# Design review: a minibinder for a DUF5753 domain-containing protein

The target was a DUF5753 domain-containing protein from Actinomycetes.

Target sequence: MTSHHSKRAAPIYERTRRFRFYCPSLLPGIVQTESHTDTILRAIMRRRAIPDDIDEAVAVRMQRQRYLRGDRRYSIIVEESALRCGIGSADVWSGQLGHLLRVSTLPSVSLGVIPFGVGREAAWPVESFYMFDDAEVNVELVAGYLTVTQPREIGLYAQAFSELAALAVFGARARNLISEAVEATAMGDGEQT

Starting binder: MTPEEMLQKAIKALKENGFDPSDDSKILPVDEDGNLYLKLYNKEGKLDGSVKFSENKLEIEENEEDMDEEVEKIIKLLKKLAQ

The two are predicted to dock like this:
Amino acid sequence: MTSHHSKRAAPIYERTRRFRFYCPSLLPGIVQTESHTDTILRAIMRRRAIPDDIDEAVAVRMQRQRYLRGDRRYSIIVEESALRCGIGSADVWSGQLGHLLRVSTLPSVSLGVIPFGVGREAAWPVESFYMFDDAEVNVELVAGYLTVTQPREIGLYAQAFSELAALAVFGARARNLISEAVEATAMGDGEQT
Amino acid sequence: MTPEEMLQKAIKALKENGFDPSDDSKILPVDEDGNLYLKLYNKEGKLDGSVKFSENKLEIEENEEDMDEEVEKIIKLLKKLAQ
Repeated sequence: MTSHHSKRAAPIYERTRRFRFYCPSLLPGIVQTESHTDTILRAIMRRRAIPDDIDEAVAVRMQRQRYLRGDRRYSIIVEESALRCGIGSADVWSGQLGHLLRVSTLPSVSLGVIPFGVGREAAWPVESFYMFDDAEVNVELVAGYLTVTQPREIGLYAQAFSELAALAVFGARARNLISEAVEATAMGDGEQT
Repeated sequence: MTPEEMLQKAIKALKENGFDPSDDSKILPVDEDGNLYLKLYNKEGKLDGSVKFSENKLEIEENEEDMDEEVEKIIKLLKKLAQ
């Protein structure tokens, strides 16, 4: 769940030089549009019955995205299924995928997509995790999240990230998968049973 | 051979020679404005070189002075692939 991750974001984002994010279900907050973020946070508030100032929480998350440009480096691996798991209206989701295409061409961002149909014996989705240099890993859980700081455990996440990244496609192939997801969003609107 | 296939060939060669480009802080595949690169960073996070991939070729651009020794080894390996 991205809300716990957000509570810690500003100080750790300021001191981190290399980010490694594996996101099998939801796109990482750093690449979310304002509308998509708003939709997710309102869905979380509704499910958890936690009163919150959503507009302020959205504004904080958008401010954080200033760290996306510059000399920090983001390695982001998503599953193709994360591109197909739309949240919000078709317009909100299509806008989110369009934003991902634009972000994927930033010099600070390495975006890999693991396609449907690749062999997964080497690595399969277990959990979302966010690596901040070799200093910390945040792992999202149903009941909360873990902050991992033990070097041996961080090494296990680094190895998992490496194995997952080896299955990913980059460049035009990744952009094609995002574009196919945009087309599927449009077809889903027109597809009636 | 597409730029993406050239990238995969380079990554495979790096792995076979003991460099792990998928999780190495020194090696990062980047799509910059539609151009596919492999960016090579030193231990301090400074860009020491880059490899641009295009149809059937790769082009290496390196910062010659004070280059990290490990990055220099990577570049030498990739220059052999360019031949």

All structures and changes in binding were computed, not measured.

## The first strand and its neighbouring loops

In round 1, swapping in Asp24Tyr, Asp31His and Tyr41Trp gave a far weaker predicted binder than the starting design, which remained the current lead. On the binder's first strand, Asp31 had formed a salt bridge with target Arg175, while binder Tyr41 lay against target Arg73 and binder Asp24 grazed target Arg18. The variant could not be placed reliably. Losing the charge pair may have hurt, but no replacement was tested alone.

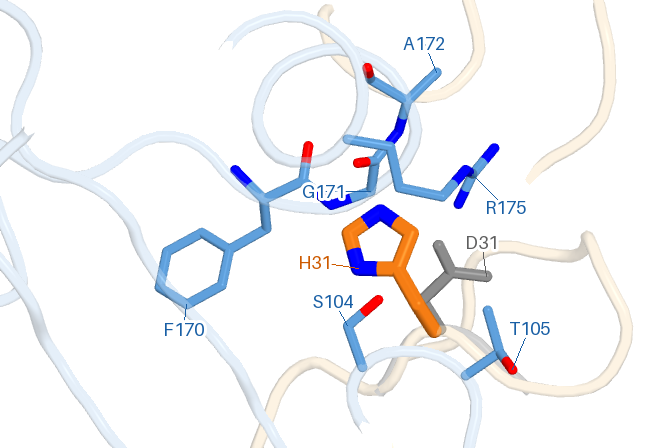
Asp31His laid onto the earlier pose, with the old side chain gray, the new one orange, and target residues including Gly171 and Arg175 blue. Throughout, dashed lines are the polar contacts of just the one model drawn; a bond that most other predictions lack is treated as absent in the text.

Round 2 put Asp31Tyr, Glu32Gln and Leu36Ile on the binder, and predicted affinity fell far below that of the current lead. The first two removed adjacent negative charges, one paired with target Arg175 and one beside target Pro107. Binder Leu36 had only brushed target Gly171. No dependable pose emerged, though a neutral tyrosine could not have kept the salt bridge.

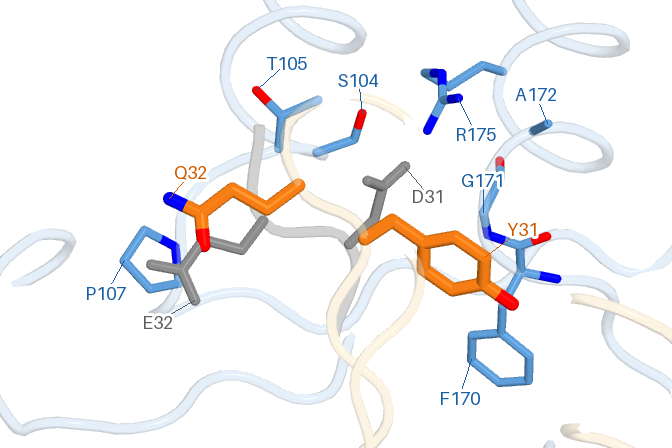
Asp31Tyr and Glu32Gln overlaid on the earlier pose, near target Pro107, Gly171 and Arg175.

Round 3 tried Glu4Gln, Ser22Tyr and Leu28Trp, and modelled binding rose sharply, so all three were carried forward. On the binder's first strand, Trp28 kept leucine's contacts with target Arg73 and Ser110, reached Ser108 and Val109, and hydrogen-bonded to Ser75. In the preceding loop, binder Tyr22 traded a hydrogen bond to target Ser162 for packing along Ser162, Ala165 and Ala166.

On the binder's first helix, Gln4 lay against target Arg173, where glutamate had bonded to the backbone of Ala172. The unchanged binder Asp24 also gained hydrogen bonds to target Arg73 and Ser75. Any of these changes could have contributed.

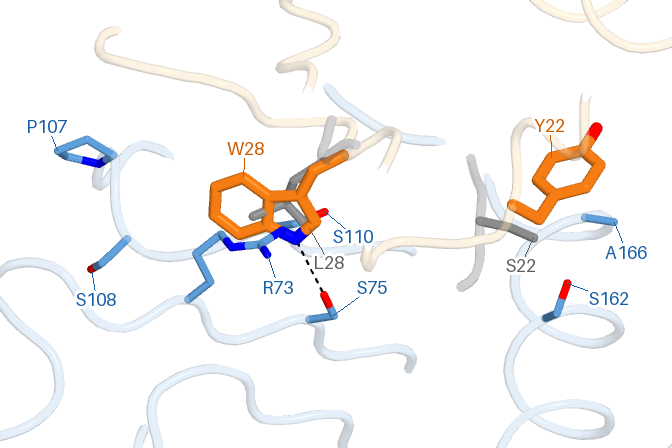
Leu28Trp and Ser22Tyr, with target Arg73, Ser75, Ser110, Ser162 and Ala166.

In round 4, the Ser25Tyr, Trp28Glu and Asp31Thr variant's predicted binding underperformed the current lead by a wide margin. Glutamate put a charge where the binder's tryptophan had covered target Arg73 and Ser108 to Ser110, and threonine removed the charge facing target Arg175. Tyrosine added bulk beside target Arg18. Without a trustworthy pose, each remained a possible cause.

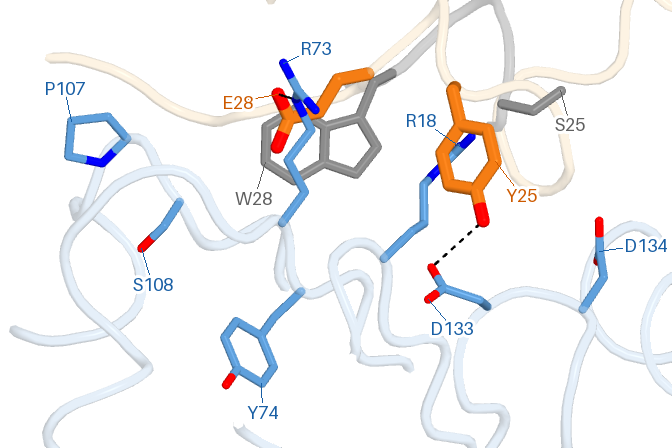
Trp28Glu and Ser25Tyr, with target Arg18, Arg73 and Ser108.

In round 5, swapping in Tyr22Ser, Asp24Pro and Trp28Leu produced a stronger predicted binder, which became the current lead. Binder Pro24 gave up aspartate's salt bridge to target Arg18 and its hydrogen bond to Ser75, but nestled against Arg18, Arg20 and Ser75 and kept the backbone bond to Arg73. Proline restricts the backbone, so it may have steadied the loop. The restored binder Ser22 touched target Phe161 and Ser162, and binder Leu28 met target Arg73, Ser75 and Ser110.

Elsewhere, binder Leu7 gained contact with target Phe170, while binder Gln8 and Asp20 gained hydrogen bonds to the target's Ala168 backbone and Ser162, respectively. Binder Val30 and Glu32 left target Pro107, and binder Asp33 lost its backbone bond to target Thr105. The two aromatic residues were evidently dispensable, though proline's share of the gain was not isolated.

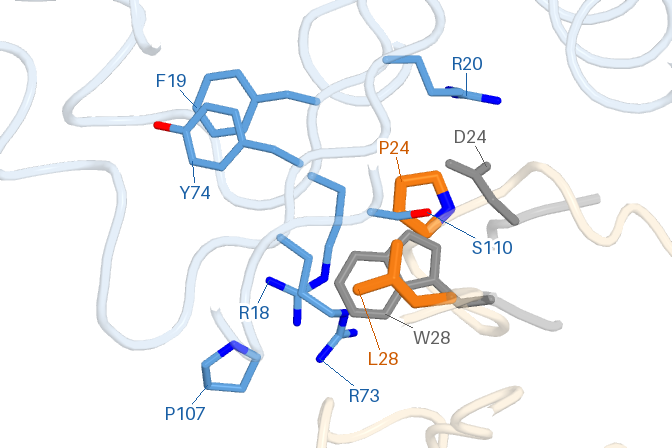
Trp28Leu and Asp24Pro, with target Arg18, Arg20, Arg73 and Ser110.

Round 6 put Asp23Tyr, Pro29His and Asp31Gln on the binder, and computed affinity decreased greatly relative to the current lead. Binder Pro29 had rested against target Ser110 and Phe170, with a backbone hydrogen bond to Ser110, whereas binder Asp23 had scarcely reached target Arg20. The variant's position was uncertain, but losing the proline's fit or the salt bridge to target Arg175 seemed the likelier explanation.

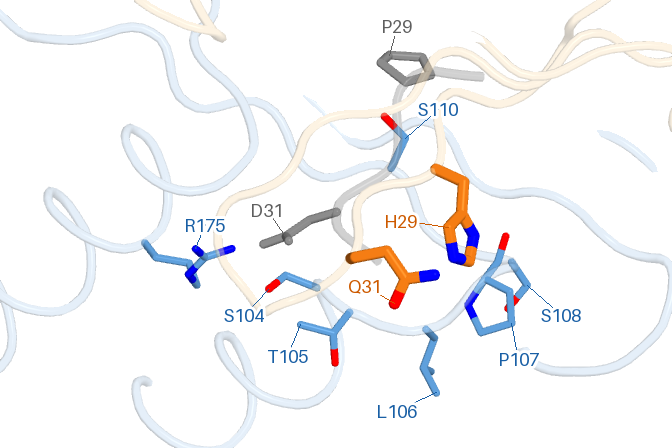
Pro29His and Asp31Gln superimposed on the earlier pose, near target Pro107, Ser110 and Arg175.

## The first helix and the adjoining contacts

Round 7 tried Lys15Arg, Asp20Glu and Leu28Lys, and modelled binding dropped far below the current lead. Binder Lys15 had paired with target Glu163, and binder Asp20 had bonded to target Ser162. Both replacements preserved charge while altering reach. Lysine at binder position 28 brought a positive charge toward target Arg73, a plausible source of repulsion, although there was no reliable complex to confirm it.

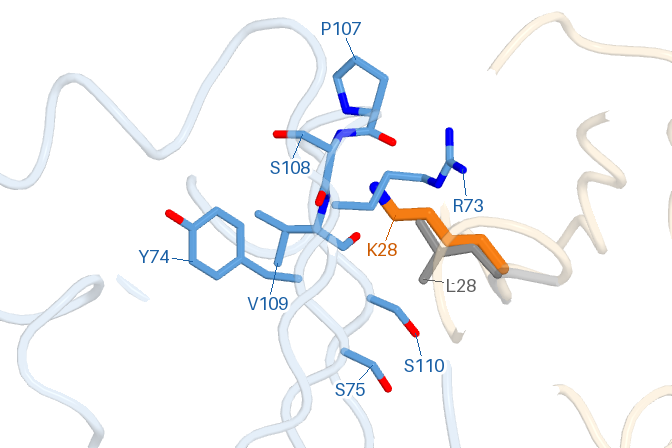
Leu28Lys laid onto the earlier pose, near target Arg73, Ser75 and Ser110.

In round 8, the Gln4Glu, Lys15Ala and Glu44Lys variant's predicted binding roughly paralleled that of the current lead, which was kept. Binder Gln4 had hydrogen-bonded to the target backbone at Ala168 and Phe170. Glutamate bonded to the backbone of target Ala172 instead and stayed against Arg173. Alanine removed the salt bridge to target Glu163, and binder position 44 made no lasting contact with either side chain. Binder Leu28 and Leu36 also lost contact with target Ser75 and Phe170, respectively. The salt bridge therefore appeared to matter little, unless another replacement offset its loss.

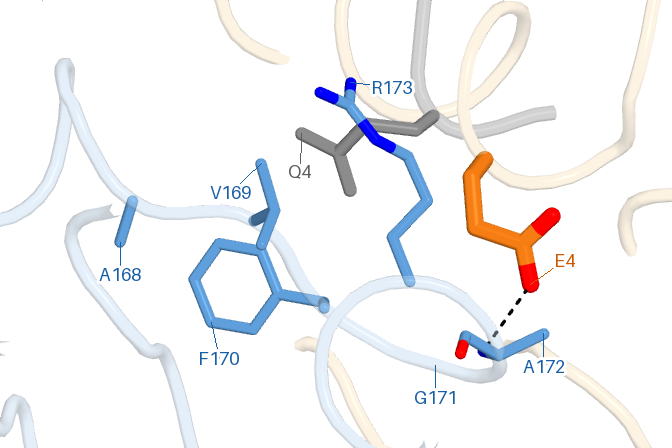
Gln4Glu beside target residues Ala168 through Arg173.

In round 9, swapping in Asp20Gln, Leu28Tyr and Asp31Pro left a far weaker predicted binder than the current lead, with no credible pose. Proline removed both the charge facing target Arg175 and a backbone hydrogen-bond donor in the binder's strand. Glutamine lengthened the side chain that had bonded to target Ser162. Since binder position 28 had accommodated tryptophan, tyrosine's size alone was an unlikely explanation.

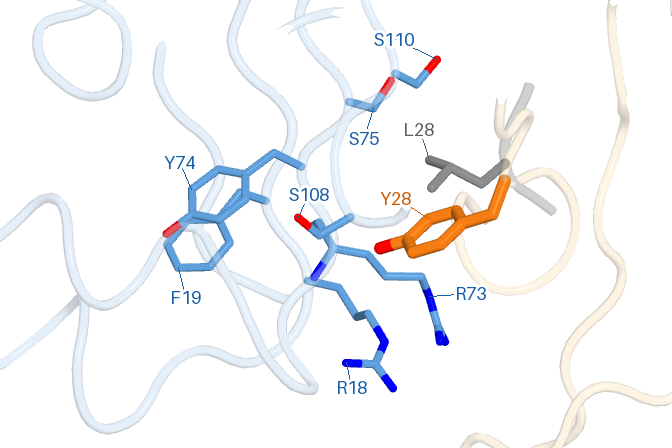
Leu28Tyr overlaid on the earlier pose, near target Arg73, Ser75 and Ser110.

Round 10 put Gln8Glu, Leu28Asp and Pro29Leu on the binder, and predicted affinity decreased steeply from the current lead. Binder Gln8 had bonded to the backbone of target Ala168, and glutamate lacks its amide donor. Binder Leu28 and Pro29 had together covered target Arg73, Ser75, Ser110 and Phe170. The variant could not be positioned with confidence, but disruption of that compact nonpolar pair was a reasonable suspect.

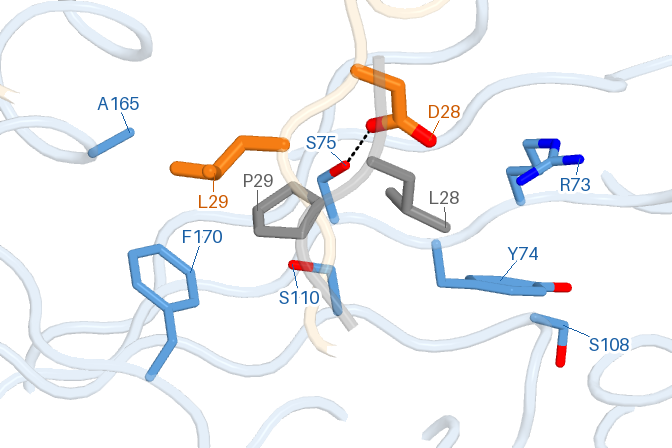
Leu28Asp and Pro29Leu, with target Arg73, Ser75, Ser110 and Phe170.

## The loop facing target Arg18 and Ser162

Round 11 tried Gln4Lys, Asp20His and Ser25Pro, and modelled binding dropped heavily against the current lead. Binder Ser25 had touched target Arg18 and bonded through its backbone to Arg73, an arrangement proline might have distorted. Lysine put a positive charge near target Arg173, and histidine replaced the binder's hydrogen-bond partner for target Ser162. No convincing pose was available to separate these possibilities.

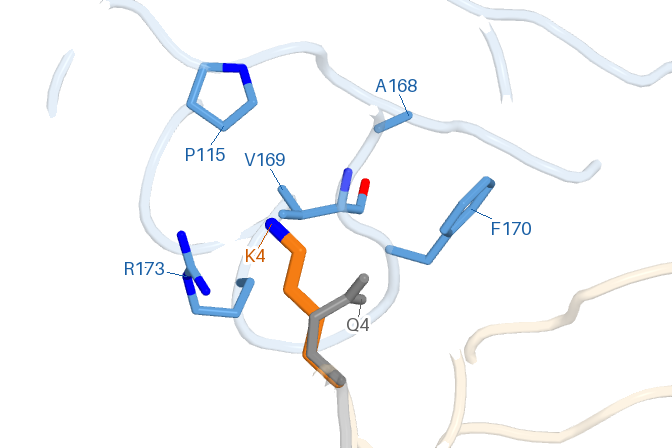
Gln4Lys superimposed on the earlier pose, near target Ala168, Val169, Phe170 and Arg173.

In round 12, the Ser22Asn, Pro29Thr and Tyr41Trp variant greatly underperformed the current lead in predicted binding. Binder Ser22 had sat against target Phe161 and Ser162, but tyrosine had fitted at that position earlier, so simple crowding by asparagine seemed doubtful. Losing the proline ring beside target Phe170, or enlarging the aromatic beside target Arg73, may have mattered more. The new contacts could not be established.

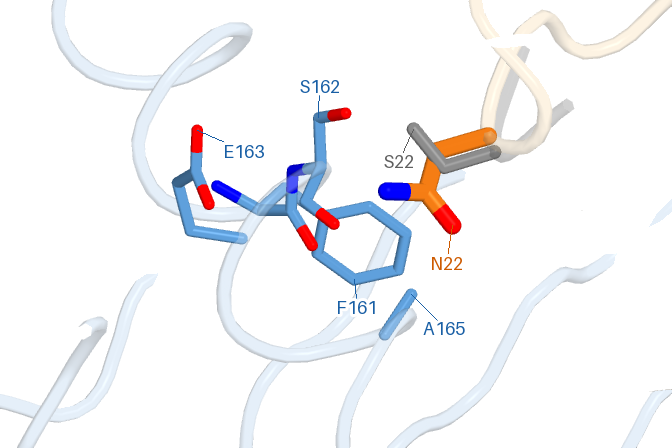
Ser22Asn laid onto the earlier pose, near target Phe161, Ser162, Glu163 and Ala165.

## The contacts around the target's arginines

In round 13, swapping in Leu7Arg, Pro24Asp and Asp31Trp gave a far weaker predicted binder than the current lead, and its placement was unresolved. Arginine replaced the binder's nonpolar contact with target Phe170, and tryptophan removed the acid facing target Arg175. Aspartate at binder position 24 had been compatible with earlier poses, which made the other two replacements the likelier causes.

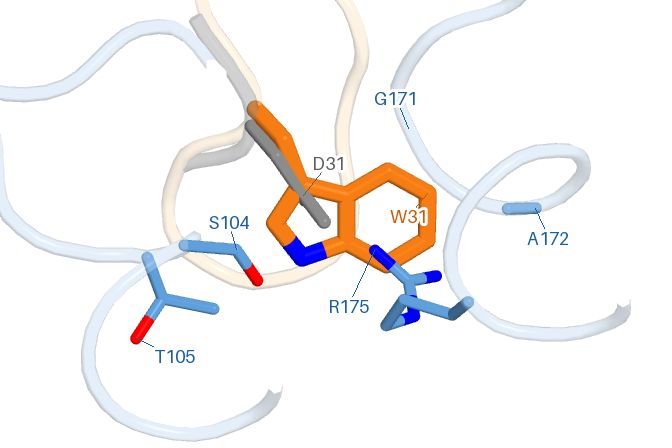
Asp31Trp overlaid on the earlier pose, near target Gly171, Ala172 and Arg175.

Round 14 put Gln4Leu, Ser25Phe and Tyr41Val on the binder, and computed affinity fell far short of the current lead. Leucine's side chain could not reproduce glutamine's hydrogen bonds to the target backbone. Phenylalanine may have crowded target Arg18, while valine offered less surface to target Arg73 than tyrosine had. These remained inferences, since no reliable pose resulted.

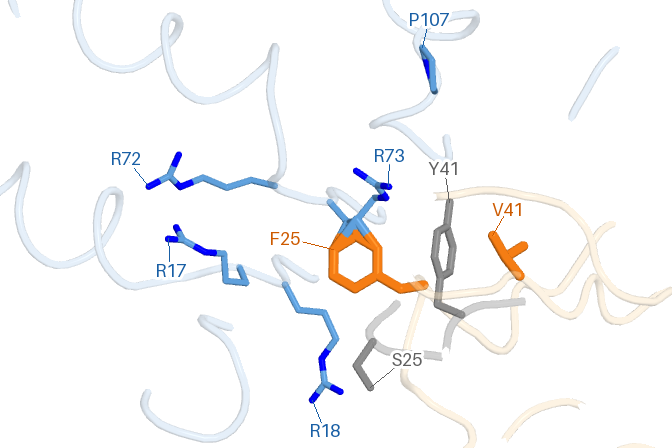
Ser25Phe and Tyr41Val, with target Arg17, Arg18, Arg72 and Arg73.

Round 15 tried Gln4Tyr, Pro29Tyr and Gly34Trp, and modelled binding dropped far below the current lead. The two tyrosines replaced binder residues that had both contacted target Phe170, and tryptophan replaced a loop glycine that had just reached target Arg175. Crowding or loop strain could have been responsible, but the complex was too uncertain to tell.

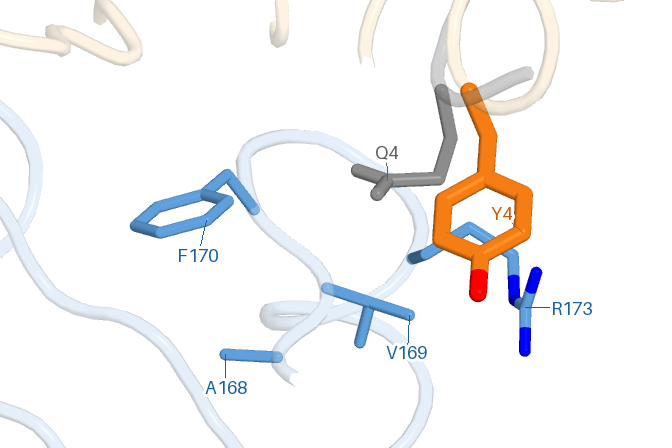
Gln4Tyr superimposed on the earlier pose, near target Ala168, Val169, Phe170 and Arg173.

## The interface as a whole

The best design was the lead from round 5, which was predicted to bind far better than the start. It differed from the start only by Glu4Gln and Asp24Pro, because binder positions 22 and 28 had reverted.

Final binder: MTPQEMLQKAIKALKENGFDPSDPSKILPVDEDGNLYLKLYNKEGKLDGSVKFSENKLEIEENEEDMDEEVEKIIKLLKKLAQ

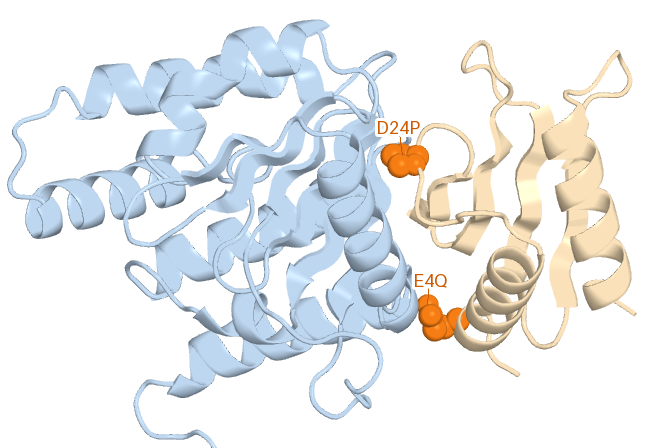
The whole final complex, with the target pale blue, the binder pale orange, and the Glu4Gln and Asp24Pro side chains as orange spheres.

On the binder's first strand, the predictions favored leucine at position 28 against target Arg73, Ser75 and Ser110, with tryptophan also accommodated. They favored proline at 29 against target Ser110 and Phe170, and aspartate at 31 opposite target Arg175. Every variant that lost this aspartate fared far worse.

In the binder's loop, they favored compact residues: Asp20 and Ser22 at target Ser162, and Pro24 and Ser25 against target Arg18, with their backbones bonded to Arg73. Binder Tyr41 supplied an aromatic contact to that same Arg73, and binder Leu7 and Leu36 gave target Phe170 nonpolar partners. The amides of binder Gln4 and Gln8 suited the target backbone around Ala168, although a variant with glutamate at 4 and no salt bridge from 15 did about as well.

The predictions disfavored binders with a charge at 28, an aromatic or proline at 25, or any tested replacement of Asp20, Pro29, Asp31 or Tyr41. Because every round changed three residues together, these cautions applied to combinations, and the cost of each single replacement remained unknown.